# Editing a nanobody against a lipoyl-binding domain

The surface covered by this nanobody lay across short strands and their adjoining loops in a lipoyl-binding domain-containing protein from Alicyclobacillaceae. It mixed exposed valines and backbone groups with charged side chains. None of the binders was made or assayed, and all structures and effects on binding are computational predictions.

Target sequence: MDVVLPPLGEHVEACVLTQWLKQVGEVVAMDEPLVEVTTDKVTVEVPAECAGVIRELLVQPGDTVRPGQVICRIDPAGIR

Starting nanobody: EVQLVESGGGLVQAGGSLRLSCVASGITIEDNSMAWYRQPPGNERDWVATIASGGTYDADSVKGRFTVSRDNAKNTLYLQMNSLEPEDTATYYCWDSRHRIWGQGTLVTVSS

This is the structural model for those sequences.
């Protein structure tokens, strides 16, 4: 399942990925903090929108990311 | 005090099998998400396999060869490794997601 960066508020068109809070192979729950991003001068934690195992992190710390961009892939198949 | 201790590593010929154990103390592993990672010499730590409530997950590189399991009565996580290849040579680490702790590792060397 592709996970996208959600809208982060009015006038936020891009932000910097600061750090991943989870690693590949780690199980994440819905609404659990997944990644930190920094807009202007504010750092926010973005929650996971699905549960599962993180298969792939598609963006590295320091990269510019935009709402709607696929940032990671989560595999829910083993948590049925 | 919370601790994970791996064991069962050693030298094995290619095609062989090993079973690793990770004994937990100070925590109960039942229903925790736990995982095995490995660090090949001179490389970064790579994910191997994860066990969680409801199922297991494995990396493509070990799919069909490695099986993660646990015995809640013994508070122990296992990794059964079959059809070992020289590329599987690494220090293998147990990891508990709830407490975000690592064991000290057990060395597996696979010779050709």
């Amino acid at each position: 399942m592709d996970v996208v960066l959600p809208p982060l508020g009015e006038h936020v068109e891009a932000c910097v990925l600061t750090q991943w809070l989870k690693q590949v192979g780690e199980v994440v729950a819905m609404d659990e903090p997944l990644v930190e991003v920094t807009t202007d001068k504010v750092t926010v934690e973005v929650p996971a929108e699905c549960a599962g195992v993180i298969r792939e992190l598609l963006v590295q710390p320091g990269d510019t990311v935009r709402p709607g961009q696929v940032i990671c892939r989560i595999d829910p198949a083993g948590i049925r | 005090e919370v601790q994970l201790v791996e064991s069962g590593g050693g030298l094995v010929q290619a095609g062989g099998s090993l079973r690793l154990s990770c004994v937990a103390s100070g925590i109960t592993i039942e229903d925790n998400s736990m995982a095995w990672y490995r660090q090949p010499p001179g490389n970064e730590r790579d994910w191997v396999a994860t066990i969680a409530s409801g199922g297991t997950y494995d990396a493509d590189s070990v799919k069909g060869r490695f099986t993660v399991s646990r015995d809640n009565a013994k508070n122990t996580l296992y990794l059964q490794m079959n059809s070992l290849e020289p590329e599987d040579t690494a220090t293998y680490y147990c990891w508990d997601s709830r407490h975000r702790i690592w064991g000290q590792g057990t060395l597996v060397t696979v010779s050709s």

Residues are numbered sequentially along each chain, without an antibody numbering scheme. At the outset, the binder's framework residue W47 rested on the target's V24, G25, V53 and R55, with CDR2 and CDR3 making contacts to either side. Each mutant was built from, and compared with, the best design so far, called the template.

## D58→L, W95→Y and S97→Q

The first mutant combined D58→L in CDR2 with W95→Y and S97→Q in CDR3, and scored above the starting design. Y95 still packed on the target's E26 but also hydrogen-bonded to it. Where serine had made no lasting contact, the longer Q97 lay against the target's E26 and V27 and bonded to the V27 backbone. Position 58 kept its backbone hydrogen bond to the target's R55.

The new contacts plausibly outweighed the loss of the binder's Y37 hydrogen bond to Q23 and its R100 salt bridge to E26, although no single edit could be credited. All three entered the template.

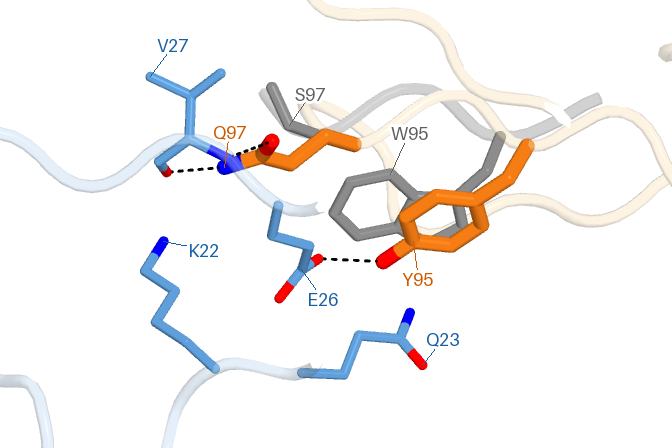
W95→Y and S97→Q near target K22, Q23, E26 and V27, with old side chains gray, new ones orange and target residues blue. Only one of the repeated predictions is pictured each time, with dashes for its possible hydrogen bonds; the text goes by what most predictions agree on, which may be fewer bonds.

## A52→L, Y57→N and Y95→F

With A52→L and Y57→N in CDR2 and Y95→F in CDR3, the mutant scored far below the template and could not be placed reliably. A52 had grazed the target's V27, and Y57 had packed on its V53 and D75. Added bulk at 52, a lost ring at 57 or removal of the hydroxyl that could bond to E26 might each have contributed.

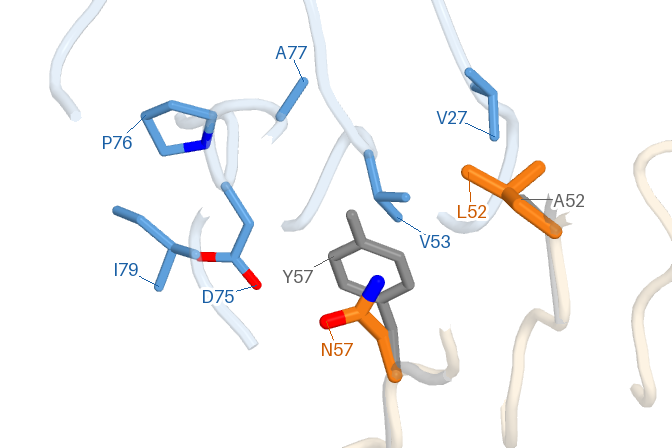
Y57→N and A52→L overlaid on the template pose, near target V27, V53 and D75.

## Q97→W

Q97→W was predicted to bind far more weakly, with no dependable pose. A rigid indole probably could not reproduce the way glutamine both lay along the target's E26 and V27 and reached the V27 backbone.

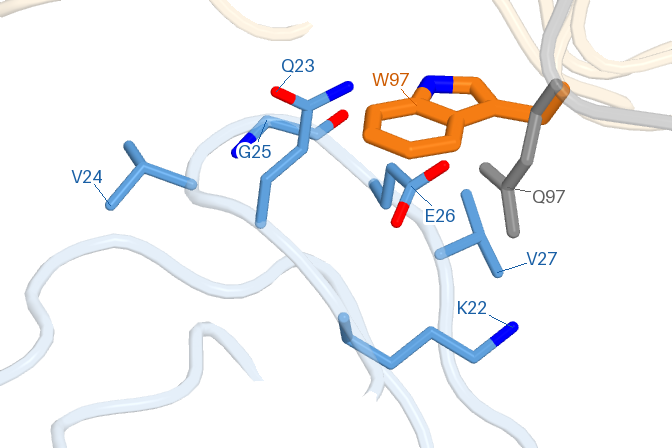
Q97→W overlaid on the template pose, beside target G25, E26 and V27.

## Q97→R

Q97→R also scored far below the template, and its placement was uncertain. A positive charge might seem suited to the target's E26, but K22 was also nearby, and arginine differs from glutamine in both length and hydrogen-bonding geometry.

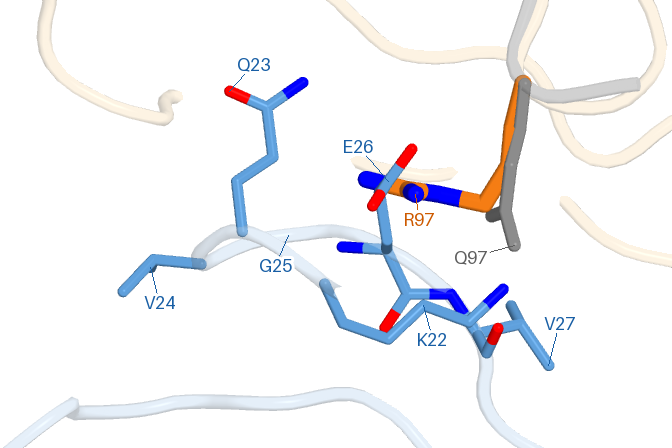
Q97→R overlaid on the template pose, near target K22, E26 and V27.

## Y57→W

The CDR2 edit Y57→W was predicted to bind more tightly. Tyrosine had packed on the target's V53 and D75; tryptophan extended this to A77 and G78 and hydrogen-bonded to the D75 backbone. The binder's T50 also came to rest on V53. Better coverage of this largely nonpolar patch probably helped, and W57 was carried forward.

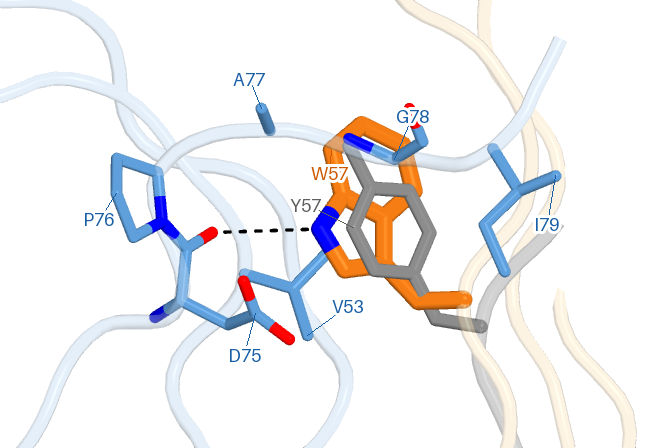
Y57→W against target V53, D75, A77 and G78.

## Q97→R alongside W57

Repeated on the new template, Q97→R again scored far lower and gave no trustworthy pose. The change in CDR2 evidently did not compensate for replacing glutamine at the target's E26 and V27.

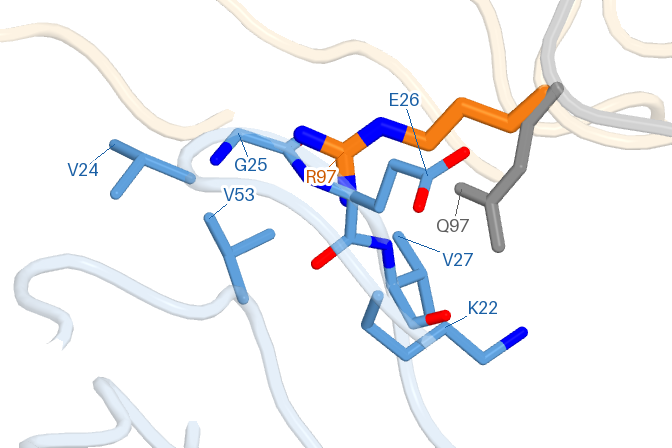
Q97→R overlaid on the W57 template pose, near target K22, E26 and V27.

## W57→V

The W57→V mutant scored about level with the template. Valine kept the packing on the target's V53 and A77 but gave up D75 and G78, while the binder's G54 gained a backbone-to-backbone hydrogen bond with G78. That bond may have offset the losses, and a large ring appeared dispensable. The template retained W57.

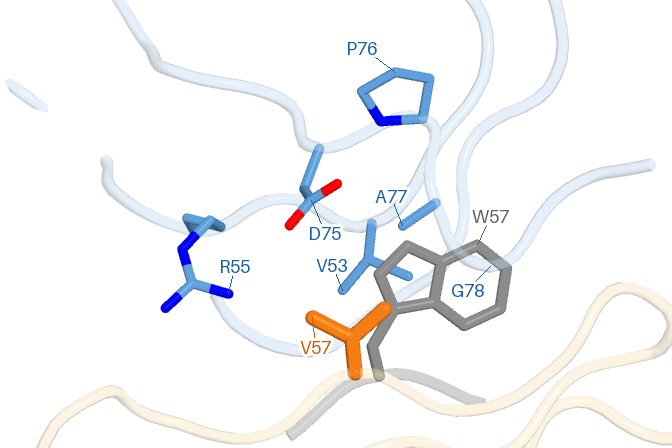
W57→V near target V53, D75, A77 and G78.

## R100→K

Predicted binding weakened with R100→K in CDR3. Arginine had hydrogen-bonded to the backbone of the target's L21. Lysine formed a salt bridge with E26 instead and remained near the like-charged K22, while the binder's Y37 stopped packing on V24. The salt bridge apparently did not make up for these changes.

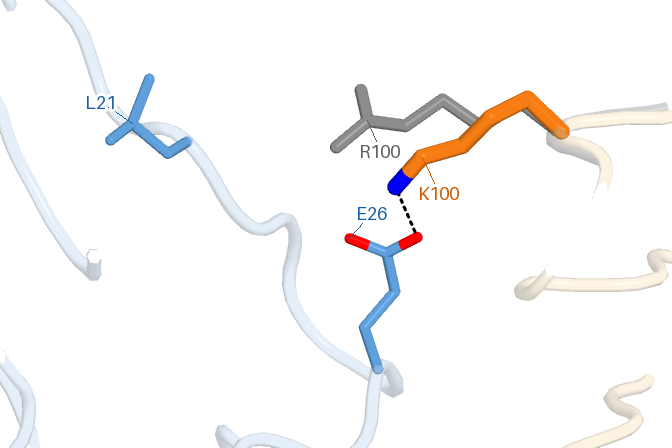
R100→K with target L21 and E26.

## Y95→W

Y95→W, a return to the starting residue, scored far below the template and left the pose unresolved. Tyrosine had been hydrogen-bonding to the target's Q23 and E26, which the bulkier indole probably could not match. Since the starting design had accommodated tryptophan, the penalty may have depended on the other edits, such as the nearby Q97.

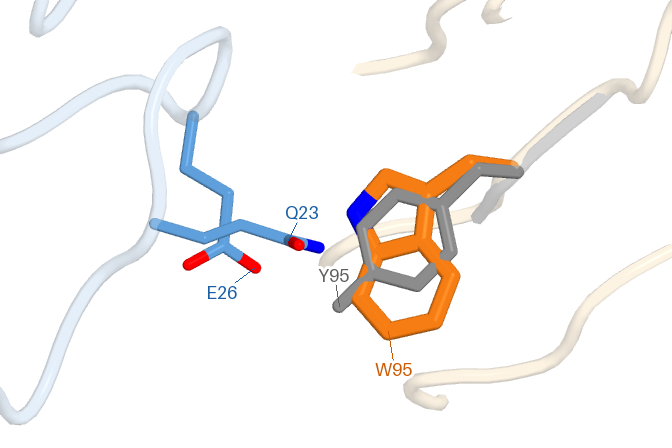
Y95→W overlaid on the template pose, beside target Q23 and E26.

## S53→Y

In CDR2, S53→Y was predicted to bind much more weakly, and no reliable complex emerged. Serine had reached the target's R80 only through its own backbone, so the contacts did not explain the size of the effect. The ring may have disturbed the loop's shape.

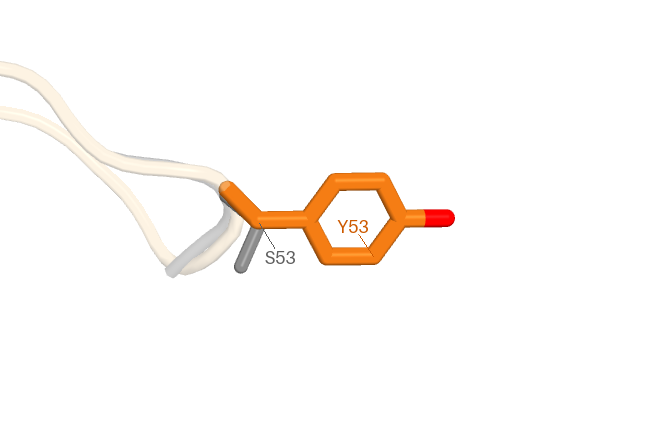
S53→Y overlaid on the template pose, with no target residue close enough to draw.

## S53→G

S53→G scored below the template, though less severely. The backbone bond to the target's R80 disappeared, as did the binder's Y37 packing on V24 and its R100 bond to L21. With both a larger and a smaller residue disfavored, serine may have served to hold the loop in position.

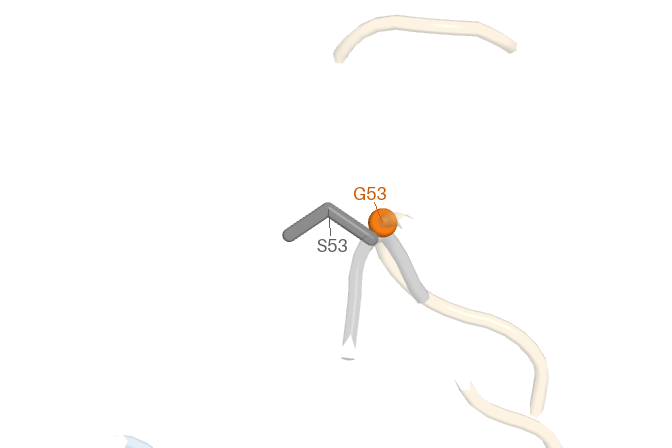
S53→G with the template overlaid on the new pose and no target residue close enough to draw.

## T50→S, L58→V and Q97→N

Together, T50→S, L58→V and Q97→N scored far below the template, without a credible pose. Each shortened a side chain. T50 had packed on the target's V53 and bonded to the G25 backbone, L58 had bonded to R55 through its own backbone, and Q97 had reached V27. Lost reach was a plausible cause, but the edits were not separated.

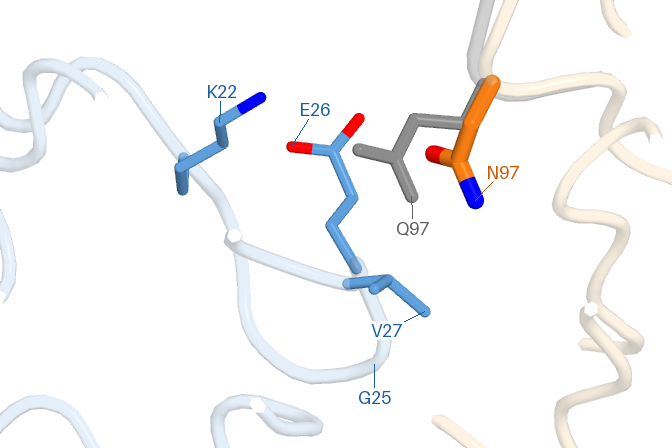
Q97→N overlaid on the template pose, near target G25, E26 and V27.

## S53→Y, G54→A and G55→S

The CDR2 mutant S53→Y, G54→A and G55→S was predicted to bind far more weakly. It adopted a different pose, in which none of these residues kept a stable contact. The glycines had brushed the target's G78 to R80 segment, but their role was unclear because S53→Y had been very unfavorable alone.

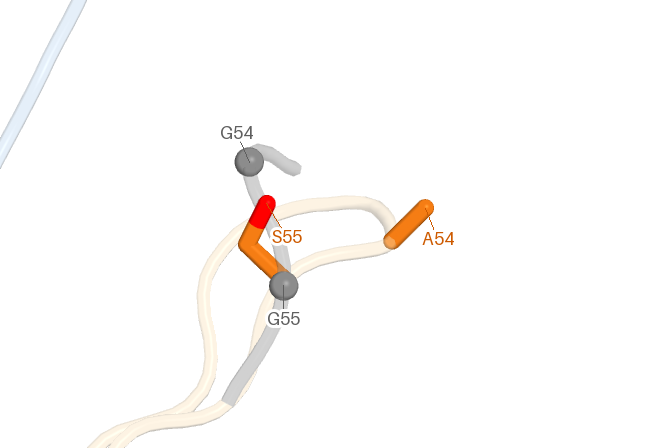
G55→S and G54→A with the template overlaid on the new pose and no target residue close enough to draw.

## G55→D

G55→D scored above the template and was carried forward. Glycine had only skimmed the target's I79 and R80, whereas aspartate packed on G78. The nearby R80 may have favored a negative charge, although no salt bridge appeared. The binder's R100 lost its bond to L21, suggesting that this bond was not essential.

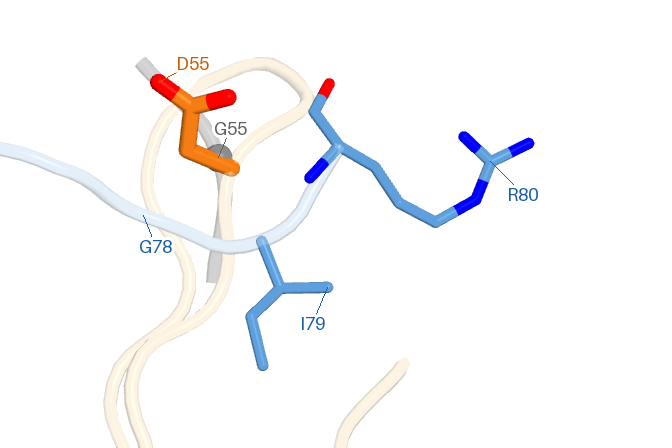
G55→D beside target G78, I79 and R80.

## D55→V, Y95→L and R100→K

Combining D55→V, Y95→L and R100→K gave a mutant that scored far lower and had no well-defined pose. Valine removed the charge beside the target's G78, leucine had no side-chain group to hydrogen-bond to E26, and lysine at 100 had already been unfavorable alone. Their separate shares were unknown.

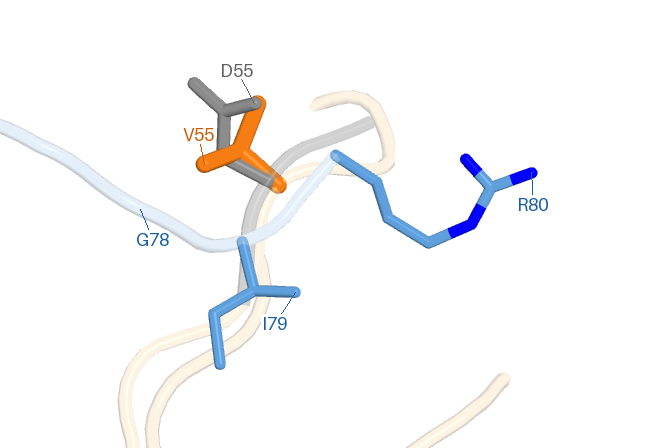
D55→V overlaid on the template pose, beside target G78, I79 and R80.

## W57→R

Predicted binding was far weaker with W57→R. The nanobody moved to another pose, where arginine packed on the target's P33 and P47 rather than V53, D75, A77 and G78. As both tryptophan and valine had suited the original patch, it seemed to prefer nonpolar packing to a long, charged side chain.

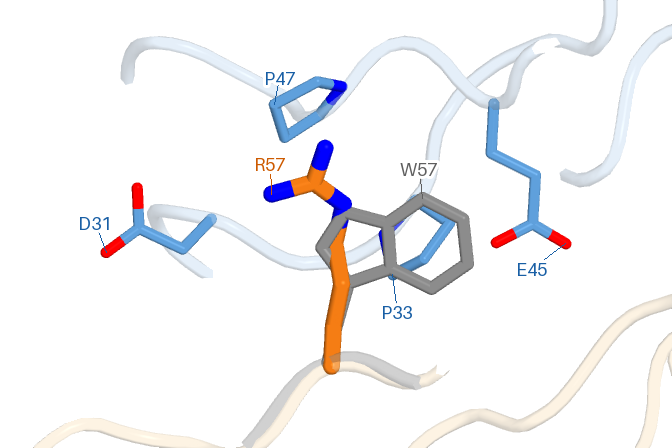
W57→R with the template overlaid on the new pose, near target D31, P33, E45 and P47.

## T50→F

T50→F, in CDR2, scored far below the template and could not be positioned with confidence. Threonine had bonded to the target's G25 backbone while packing on V53. Phenylalanine lacks the hydroxyl and was probably too large for the space.

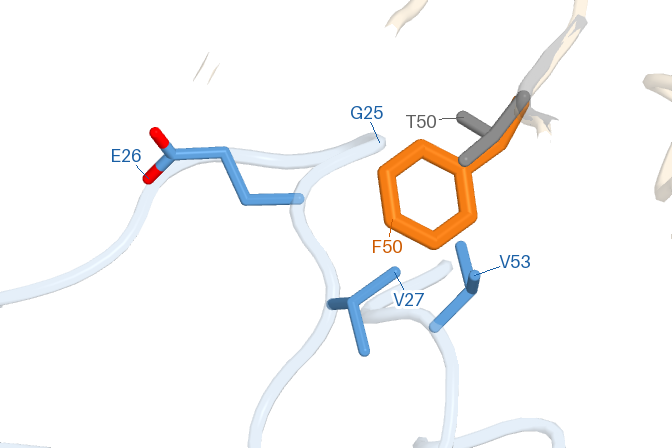
T50→F overlaid on the template pose, near target G25, E26, V27 and V53.

## G54→Q, T56→L and Q97→H

A mutant carrying G54→Q, T56→L and Q97→H was predicted to bind much more weakly. Q54, like glycine, scarcely met the target's I79 and R80. L56 kept the backbone-to-backbone bond with I79 but lost threonine's side-chain bond. H97 packed on E26 without reaching V27, and the binder's Y95 lost its hold on E26. The CDR3 losses were a likely cause, though not an isolated one.

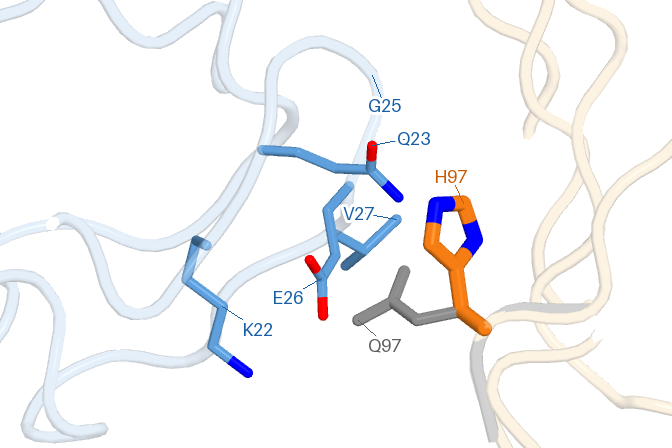
Q97→H near target K22, Q23, E26 and V27.

## T56→I

T56→I left predicted binding essentially unchanged, and the template kept threonine. Isoleucine lost the side-chain hydrogen bond to the target's I79 but preserved the bond between the backbones, suggesting that the hydroxyl contributed little.

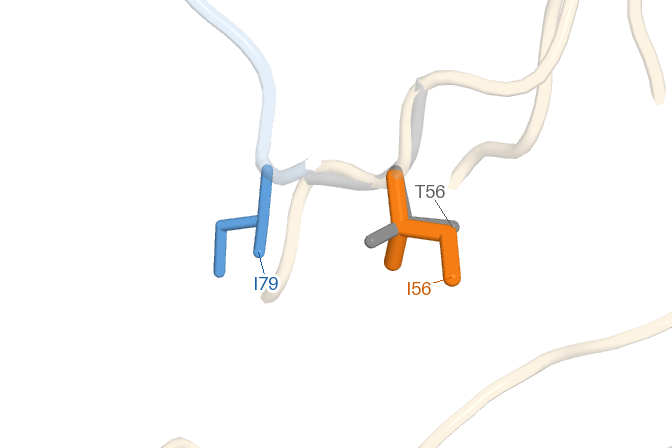
T56→I beside target I79.

## The final design

The best design carried G55→D, Y57→W, D58→L, W95→Y and S97→Q. It scored far above the starting nanobody, and its interface was predicted with confidence.

Final nanobody: EVQLVESGGGLVQAGGSLRLSCVASGITIEDNSMAWYRQPPGNERDWVATIASGDTWLADSVKGRFTVSRDNAKNTLYLQMNSLEPEDTATYYCYDQRHRIWGQGTLVTVSS

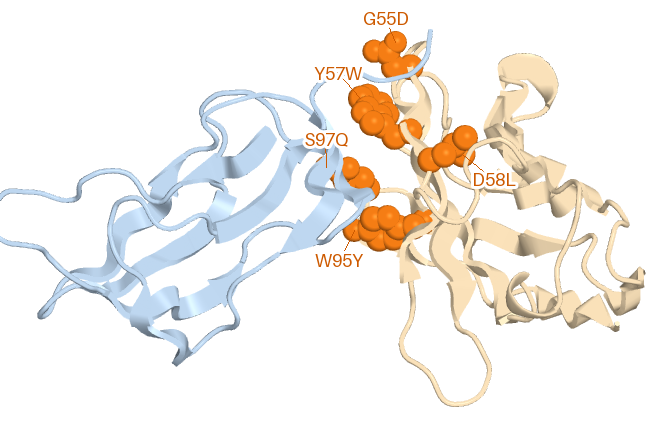
The final complex, with the target pale blue, the binder pale orange and side chains that differ from the start as orange spheres.

## What the predictions favor

Along the target's G25 to V27 strand, the predictions favored binder side chains that both packed and hydrogen-bonded: threonine at 50, tyrosine at 95 and glutamine at 97. The patch around the target's V53 and A77 suited a nonpolar residue at 57, either tryptophan or valine. Near the target's C-terminus, serine at 53 and aspartate at 55 were preferred, while 56 accepted threonine or isoleucine.

The binder's W47 packing, its Y37 bond to the V24 backbone and its D60 salt bridge to R55 completed the main framework contacts, but these positions were never varied. The predictions argued against bulky rings at binder positions 50, 53 and 97, tryptophan at 95 in the edited background, and arginine at 57 or 97. They also disfavored glycine at 53, and lysine at 100 despite its salt bridge.